Q: What is the target, and where is its site?

A: It is a carboxymuconolactone decarboxylase family protein from the Terrabacteria group. The site is a helical surface with both nonpolar and charged side chains.

Q: Here are the sequences, numbered sequentially along each chain rather than by an antibody scheme.

Target: MVQLTDGVLFGDVWRREGLSPRDRSLITVSVLAATYRPEQLNSHLRLALENGLTRDELVEALTHLAFYAGWPSGMGALTQLKAILDAEAK

Starting nanobody: QVQLQESGGGLVQAGGSLRLSCAASGSLDDVLFMGWYRQAPGKQRELVAAIVLETSLLYANSVKGRFTISRDNAANTVYLQMNSLKPEDTAVYYCNVNILDDSDEEGEYWGQGTQVTVSS

The predicted pose of the binder on its target:
């Protein structure tokens, strides 16, 4: 059921008032990093930055995650974040 | 393969300072996590300070304002400047780097450790 999410997830769940888009992005990148889903993780790291999470906050979150989910997951996510930040810098 | 050598430990009176060094046998440019851990007898190893993504600095709350982590690009060396030392800082200090560019195994590297003893 990979495709049922586009309408409900982005059309409803992400728009609900109970959590800010920022908080929802923090949850999403944490889950994707911990479950090692690199394709989705890349796009959601970019969205997290758009939704107001800073570089330093994401570094803190992913380092925190590494202690719970393991360093391969944490380092994989940090590697993707670095690539995104390097591409945005000129 | 990265080999790490710590130095700079020793005995110091409370309130004193020490600077630990961790020399790497290769370039640290590709390393995204460089950290100092410590382990007191009978306790688990704990993270003291880290450099993440080359420039982001993390510190344990117990050492903030007293310890400073840094790196010297030319020397391939990571430092831990420890000021205002307390007896509670007594531990073996270990340098660690983590490299994630090998799909078959993680590149986790540790030094041998250096003893820091803070007397009252």
């Amino acid at each position: 059921m990979v495709q049922l999410t586009d309408g409900v997830l982005f059309g409803d769940v992400w728009r609900r008032e109970g959590l800010s888009p920022r908080d929802r992005s923090l949850i999403t990148v944490s889950v994707l990093a911990a479950t090692y889903r690199p394709e989705q993780l890349n796009s959601h790291l970019r969205l997290a930055l758009e939704n107001g999470l800073t570089r330093d906050e994401l570094v803190e979150a992913l380092t925190h995650l590494a202690f719970y989910a393991g360093w391969p997951s944490g380092m994989g996510a940090l590697t993707q974040l670095k690539a995104i930040l390097d591409a945005e810098a000129k | 393969q990265v080999q790490l050598q710590e130095s700079g430990g020793g005995l110091v009176q409370a309130g004193g300072s020490l600077r630990l060094s961790c020399a790497a046998s290769g370039s640290l440019d590709d390393v995204l996590f460089m950290g100092w851990y410590r382990q007191a007898p009978g306790k688990q190893r704990e993270l003291v300070a880290a450099i993440v993504l080359e420039t982001s600095l993390l510190y344990a709350n117990s050492v903030k304002g007293r310890f400073t982590i840094s790196r010297d690009n030319a020397a391939n060396t990571v430092y831990l400047q420890m000021n205002s030392l307390k007896p509670e800082d007594t531990a073996v200090y270990y340098c660690n780097v983590n490299i994630l560019d090998d799909s078959d195994e993680e590149g986790e590297y540790w030094g041998q450790g250096t003893q820091v003893t803070v007397s009252s």

How are mutations in this binder judged?

A: Their effects on binding are estimated from computed structures, with no experimental test. Each candidate is compared with the template, the best design so far, and its mutations carry forward only if it ranks better.

Q: What about leucine in place of Val52 and tryptophan in place of Leu53 in CDR2, with serine in place of Leu100 in CDR3?

A: The starting nanobody has no reliable placement on the target, so its contacts are unknown. This candidate ranks worse. It cannot be placed either, leaving the cause open.

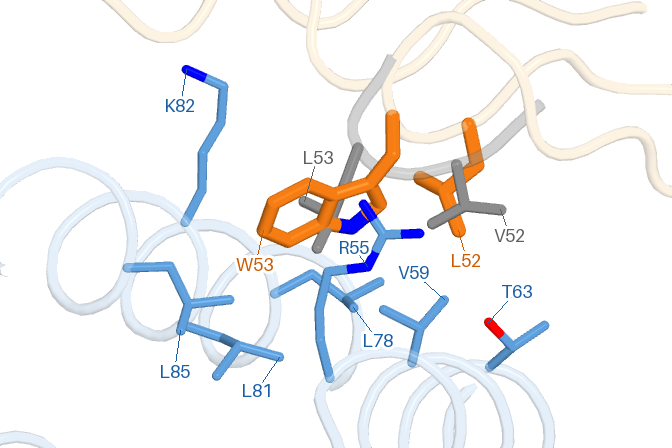
Binder Leu52 and Trp53 are shown with target Val59 and Leu78, with old side chains gray, new ones orange and target residues blue. These views use one predicted model apiece and draw its polar contacts as dashes; the text follows the consensus of the predictions, so the two can differ.

Q: And tryptophan in place of Phe33 in CDR1, with glutamate in place of Asp102?

A: Neither original residue has known partners. Predicted binding is weaker, and there is no dependable pose to explain why.

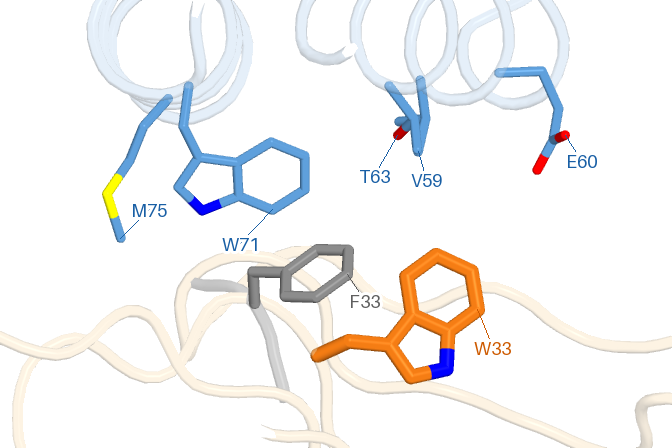
Tryptophan replaces binder Phe33 near target Thr63, Trp71 and Met75.

Q: How about valine in place of Phe33, arginine in place of Ser56, methionine in place of Leu58 and phenylalanine in place of Leu100?

A: The original contacts are again unknown. Computed binding goes down, with the geometry too uncertain to interpret.

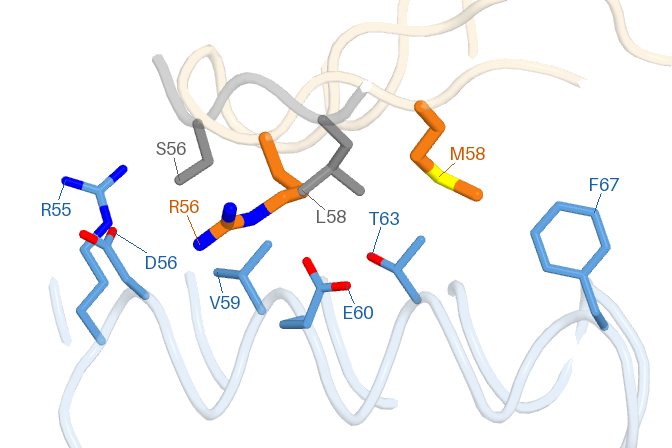
The binder's new Arg56 and Met58 appear with target Asp56, Val59 and Glu60.

Q: What comes of asparagine in place of Asp30, methionine in place of Leu58 and isoleucine in place of Glu106?

A: None has established contacts beforehand. The candidate ranks better and becomes the template. A credible pose emerges: Asn30 hydrogen-bonds to target Lys82, Met58 lies against target Val59, Glu60 and Thr63, and Ile106 meets target Met75. Shedding two negative charges may suit this partly nonpolar surface, though no mutation can be credited alone.

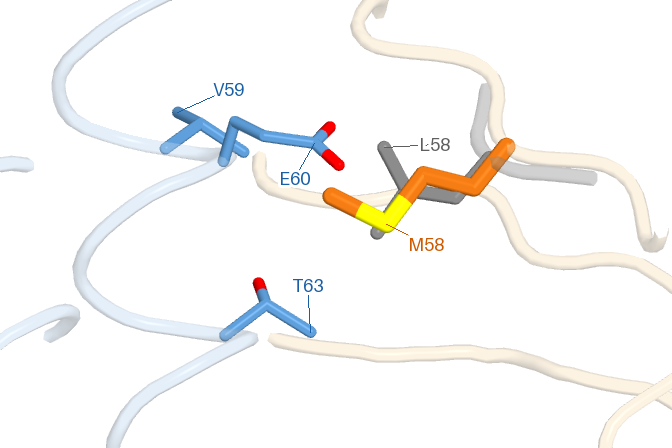
Methionine replaces binder Leu58 beside target Val59, Glu60 and Thr63.

Q: What about phenylalanine in place of Leu53 and valine in place of Thr55?

A: Leu53 nestles among target Val59, Leu78, Leu81 and Lys82, while Thr55 has no lasting partner. Predicted binding is far weaker, and the pose becomes uncertain. A rigid ring may fit poorly where leucine sits.

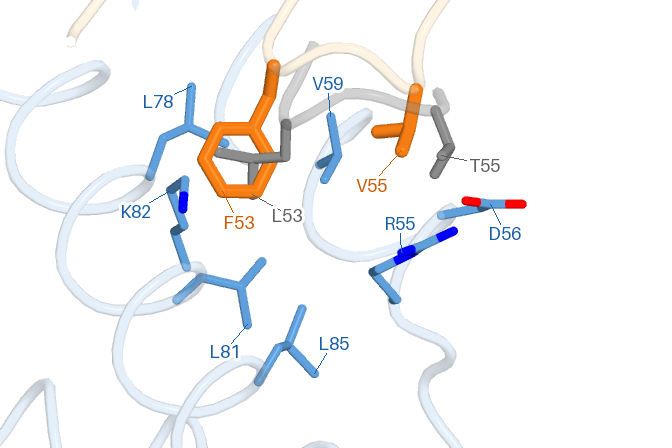
The binder's new Phe53 and Val55 appear with target Val59, Leu78 and Leu81.

Q: And tryptophan in place of Val52, with glycine in place of Leu53?

A: Both original residues touch target Val59 and Leu78, with Leu53 also reaching Leu81 and Lys82. The candidate ranks far worse and has no reliable placement. Tryptophan probably crowds one spot while glycine empties the next.

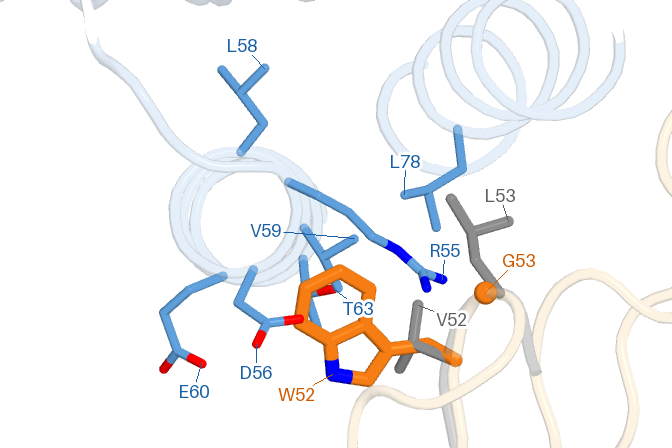
Binder Trp52 and Gly53 are overlaid on the template's pose near target Val59 and Leu78.

Q: What follows from aspartate in place of Asn30, leucine in place of Met34, threonine in place of Ser56 and glutamine in place of Ile106?

A: Asn30 bonds to target Lys82, Ser56 bonds to target Asp56 and touches Val59, and Ile106 meets target Met75. Met34 has no consistent contact. Computed binding goes down. Thr56 adds a hydrogen bond to target Arg55, and binder Glu54 pairs with target Lys82. However, Asp30 disengages, Gln106 shifts to target Pro72, and binder Asn98 loses its bond to target Trp71. Those losses may outweigh the gains.

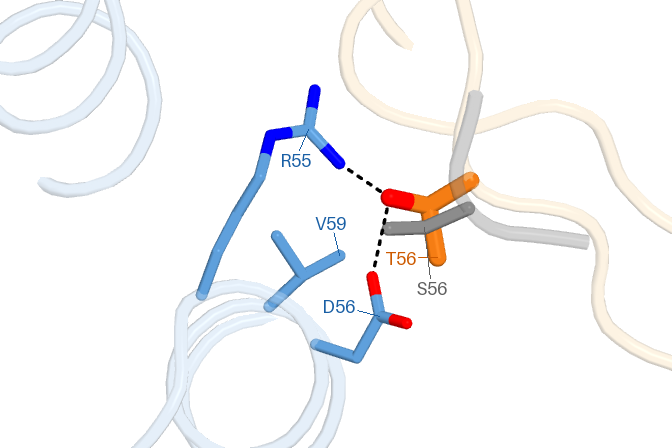
Threonine replaces binder Ser56 beside target Arg55, Asp56 and Val59.

Q: How about tyrosine in place of Phe33 and isoleucine in place of Thr55?

A: Phe33 rests on target Trp71 and Met75, and Thr55 is unengaged. Predicted binding is essentially unchanged, so the template stays. Ile55 reaches target Arg55 and Val59, but Tyr33 loses target Met75 and binder Leu53 loses Val59, plausibly an even trade.

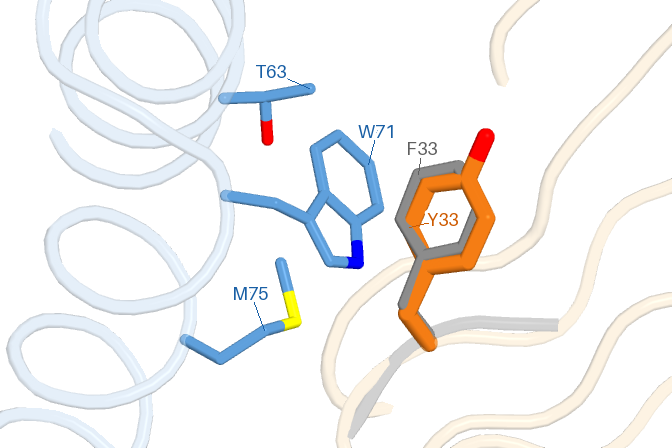
Tyrosine replaces binder Phe33 near target Thr63, Trp71 and Met75.

Q: And asparagine in place of Val31, with threonine in place of Ser56?

A: Val31 lacks a regular partner, while Ser56 hydrogen-bonds to target Asp56 and touches Val59. Computed binding goes up, making this the template. Thr56 keeps the same partners and Asn31 finds none, so the contacts do not explain the gain.

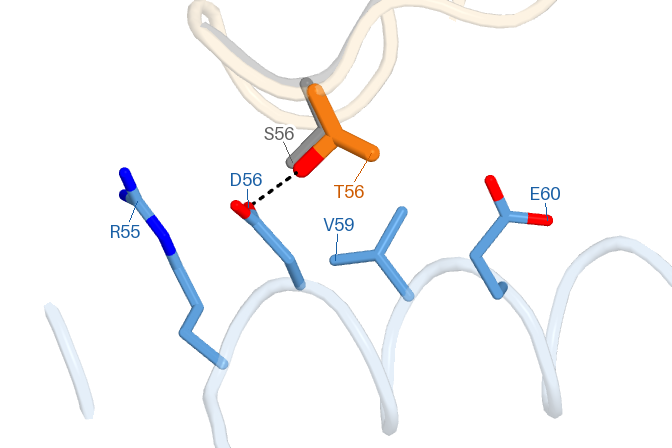
Threonine replaces binder Ser56 near target Asp56, Val59 and Glu60.

Q: What about tryptophan in place of Phe33, leucine in place of Met34, aspartate in place of Glu54 and glycine in place of Asp104?

A: Only Phe33 consistently touches the target, at Trp71 and Met75. Predicted binding is stronger, and all four mutations enter the template. Trp33 keeps both partners and adds target Thr63, while the other three remain unengaged. Its broader ring is a plausible contributor, though the earlier candidate carrying it ranks worse in a different background.

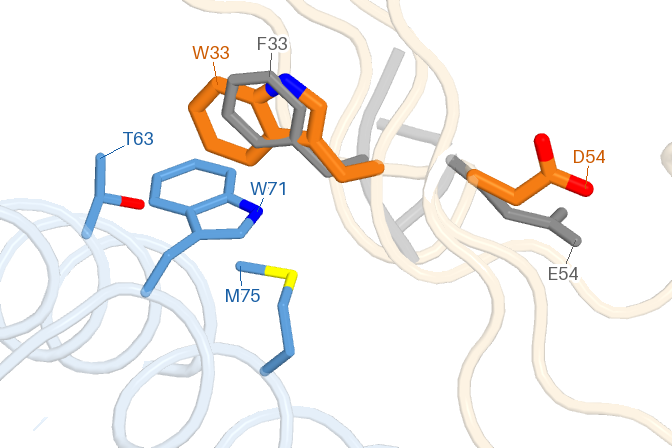
The binder's new Trp33 and Asp54 appear with target Thr63, Trp71 and Met75.

Q: What happens with tyrosine in place of Leu32 and methionine in place of Leu53?

A: Both leucines contact target Leu78 and Lys82, with Leu32 also on Met75 and Leu53 on Leu81. Computed binding goes down sharply, and no trustworthy pose remains. This helix face may need leucine's compact, branched shape.

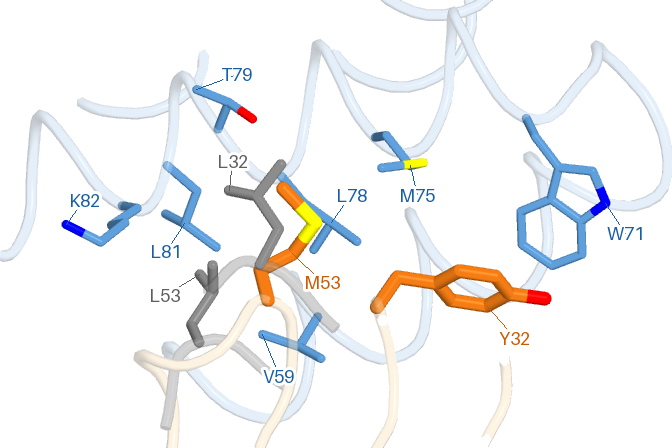
The binder's new Tyr32 and Met53 appear with target Met75, Leu78 and Lys82.

Q: And valine in place of Thr56, with glycine in place of Ile106?

A: Thr56 bonds to target Asp56 and leans on Val59, while Ile106 covers target Met75. The candidate ranks far worse, with its placement unresolved. Valine resembles threonine but lacks the hydroxyl, and glycine offers no side chain, so either loss could matter.

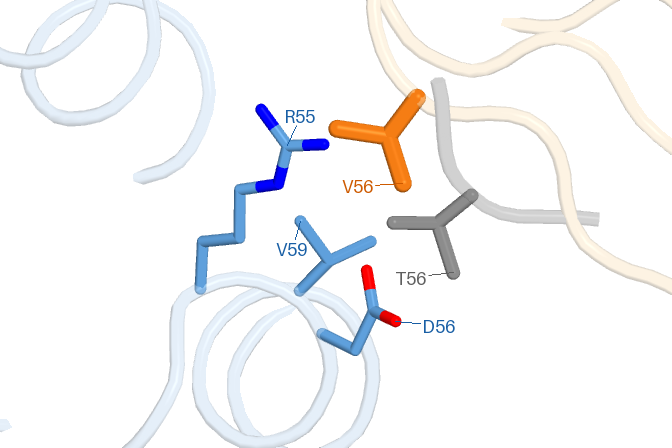
Valine replaces binder Thr56 near target Arg55, Asp56 and Val59.

Q: How about aspartate in place of Asn30, phenylalanine in place of Trp33, valine in place of Asn98 and glutamate in place of Gly107?

A: Asn30 bonds to target Lys82, and Trp33 spans target Thr63, Trp71 and Met75. Asn98 touches those last two, hydrogen-bonding to Trp71, while Gly107 is unengaged. Predicted binding is much weaker. Asp30 only grazes Lys82, Phe33 keeps just Trp71 and Val98 just Met75. The thinner packing probably outweighs a new bond from binder Glu108 to Trp71.

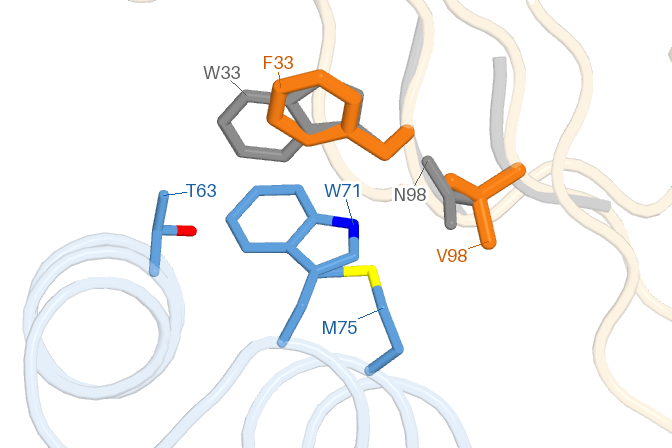
The binder's new Phe33 and Val98 appear with target Thr63, Trp71 and Met75.

Q: What of isoleucine in place of Trp33, leucine in place of Thr55 and methionine in place of Leu100?

A: Trp33 covers target Thr63, Trp71 and Met75. In this template Thr55 touches target Arg55, and Leu100 target Thr79. The result ranks far worse and cannot be placed with confidence. Losing the broad aromatic surface is one likely cause.

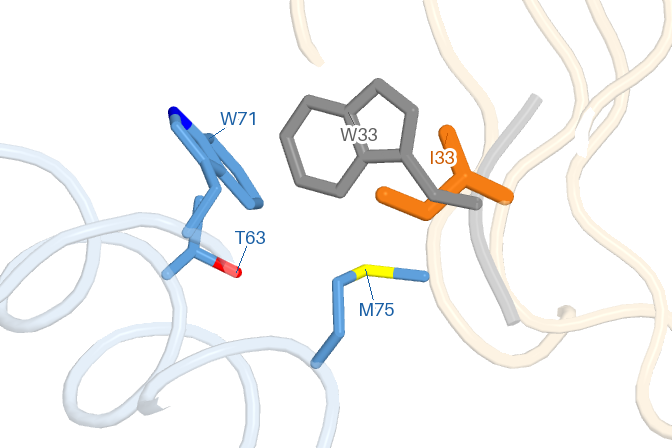
Isoleucine replaces binder Trp33 near target Thr63, Trp71 and Met75.

Q: And aspartate in place of Asn30, glutamate in place of Asp54, histidine in place of Met58 and valine in place of Asn98?

A: The asparagines bond to target Lys82 and Trp71, Met58 lies across target Val59, Glu60 and Thr63, and Asp54 has no stable partner. Computed binding goes down steeply. Glu54 gains a salt bridge to Lys82 and His58 a hydrogen bond to Glu60. Yet His58 leaves Val59, Val98 leaves Trp71, and Asp30 scarcely reaches Lys82. New polar pairs must compete with water, so they may not repay those losses.

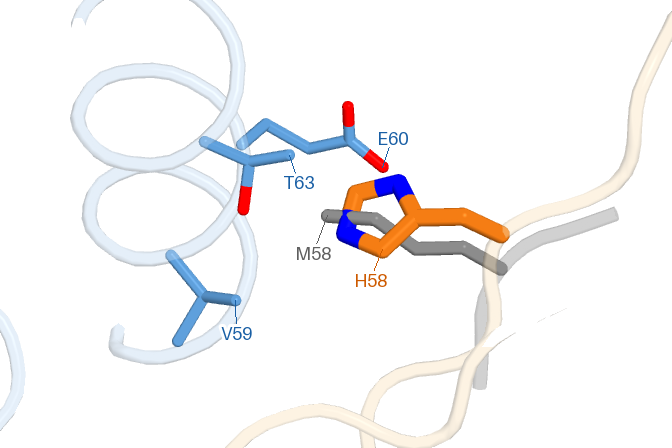
Histidine replaces binder Met58 beside target Val59, Glu60 and Thr63.

Q: What about tryptophan in place of Asn30, phenylalanine in place of Leu32 and tyrosine in place of Leu53?

A: All three original residues meet target Lys82, and the leucines share target Leu78. Predicted binding is far weaker, without a dependable pose. Three larger rings may overcrowd this helix.

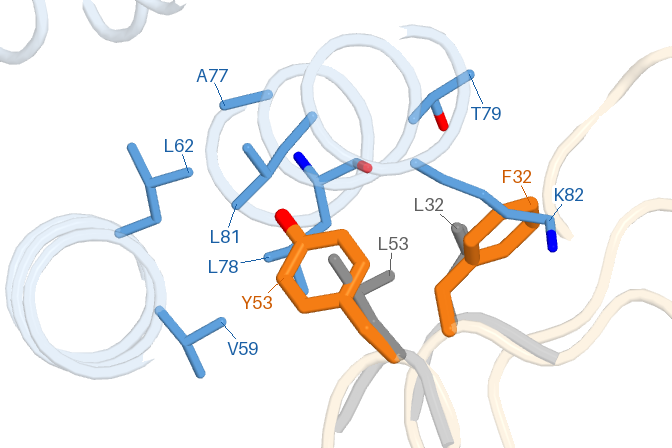
Binder Phe32 and Tyr53 are overlaid on the template's pose near target Leu78, Leu81 and Lys82.

Q: How does glutamate in place of Thr55 fare with asparagine in place of Met58?

A: Thr55 touches target Arg55, and Met58 spans target Val59, Glu60 and Thr63. This candidate ranks worse. Glu55 forms a salt bridge with Arg55, but Asn58 merely brushes Glu60 and Thr63, suggesting that methionine's long nonpolar chain matters more than the charge pair.

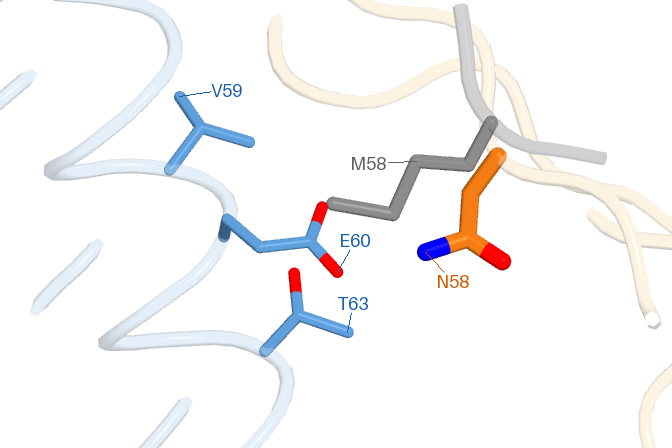
Asparagine replaces binder Met58 beside target Val59, Glu60 and Thr63.

Q: And methionine in place of Val52, glutamine in place of Thr55 and asparagine in place of Thr56?

A: Val52 sits on target Val59 and Leu78, Thr55 on target Arg55, and Thr56 on target Asp56 and Val59. Computed binding goes down. Gln55 and Asn56 both gain hydrogen bonds to Arg55, but Met52 trades Leu78 for target Thr63. Binder Leu32, Trp33 and Met58 also lose some packing, so the longer side chains may unsettle the wider fit.

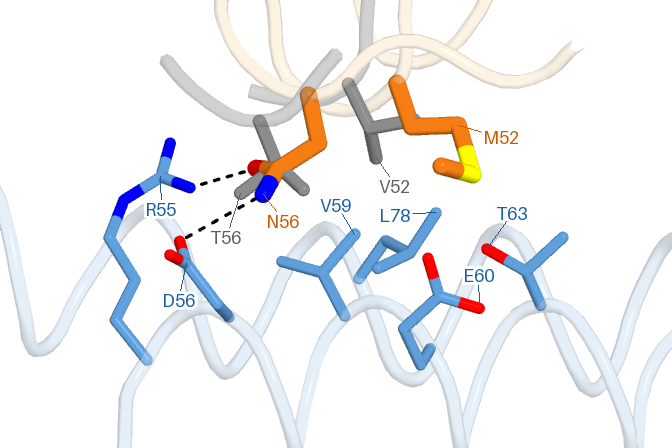
The binder's new Met52 and Asn56 appear with target Arg55, Asp56, Val59 and Leu78.

Q: What about aspartate in place of Asn30, phenylalanine in place of Trp33, aspartate in place of Asn98 and glutamate in place of Ser103?

A: Asn30 bonds to target Lys82, Trp33 and Asn98 share target Trp71 and Met75, and Ser103 is unengaged. Predicted binding is much weaker. Asp98 preserves the hydrogen bond to Trp71 but not the packing against it, Phe33 retains only Trp71, and Asp30 hardly meets Lys82. Keeping that bond is apparently not enough.

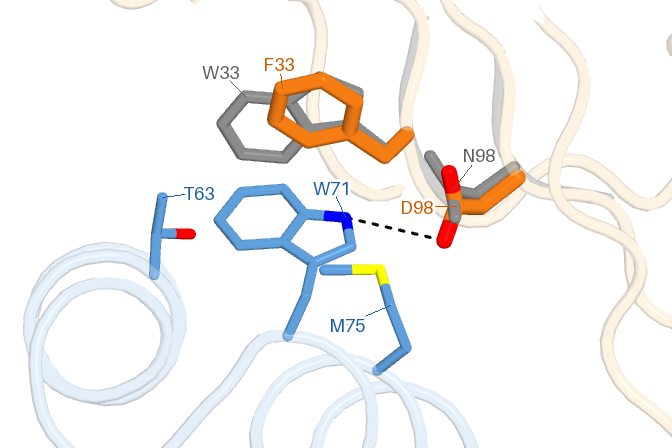
The binder's new Phe33 and Asp98 appear with target Thr63, Trp71 and Met75.

Q: Which design is best overall?

A: It is the template that has acquired Asn30, Asn31, Trp33, Leu34, Asp54, Thr56, Met58, Gly104 and Ile106. It ranks far better than the start, with moderate confidence in its predicted interface.

Final nanobody: QVQLQESGGGLVQAGGSLRLSCAASGSLDNNLWLGWYRQAPGKQRELVAAIVLDTTLMYANSVKGRFTISRDNAANTVYLQMNSLKPEDTAVYYCNVNILDDSGEIGEYWGQGTQVTVSS

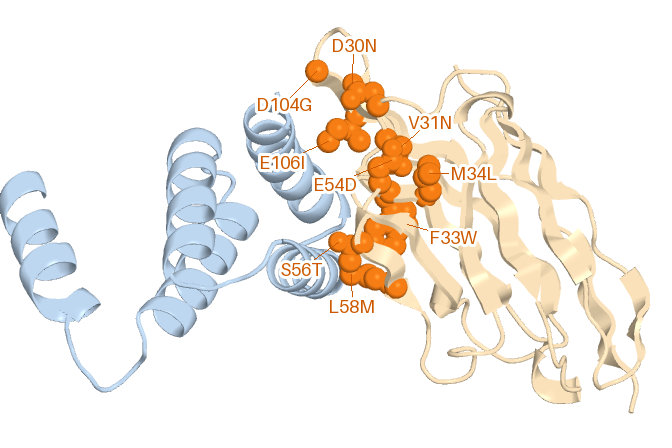
The whole complex shows the target in pale blue and the binder in pale orange, with side chains that differ from the start as orange spheres.

Q: What does this target want from a binder?

A: The predictions favor closely fitted nonpolar packing. Compact binder residues Leu32, Val52 and Leu53 surround target Leu78, and flexible Met58 reaches across target Val59, Glu60 and Thr63. The broad ring of Trp33 covers target Thr63, Trp71 and Met75, while Leu100 and Ile106 meet target Thr79 and Met75. Small, neutral polar groups supply the hydrogen bonds: binder Asn30 to target Lys82, Thr56 to Asp56, and Asn98 to Trp71.

They disfavor aromatic bulk at binder positions 32, 52 and 53, shrinking Trp33, aspartate at 30, and giving up packing for extra polar pairs. Because the mutations come in groups, each single-position preference remains an inference.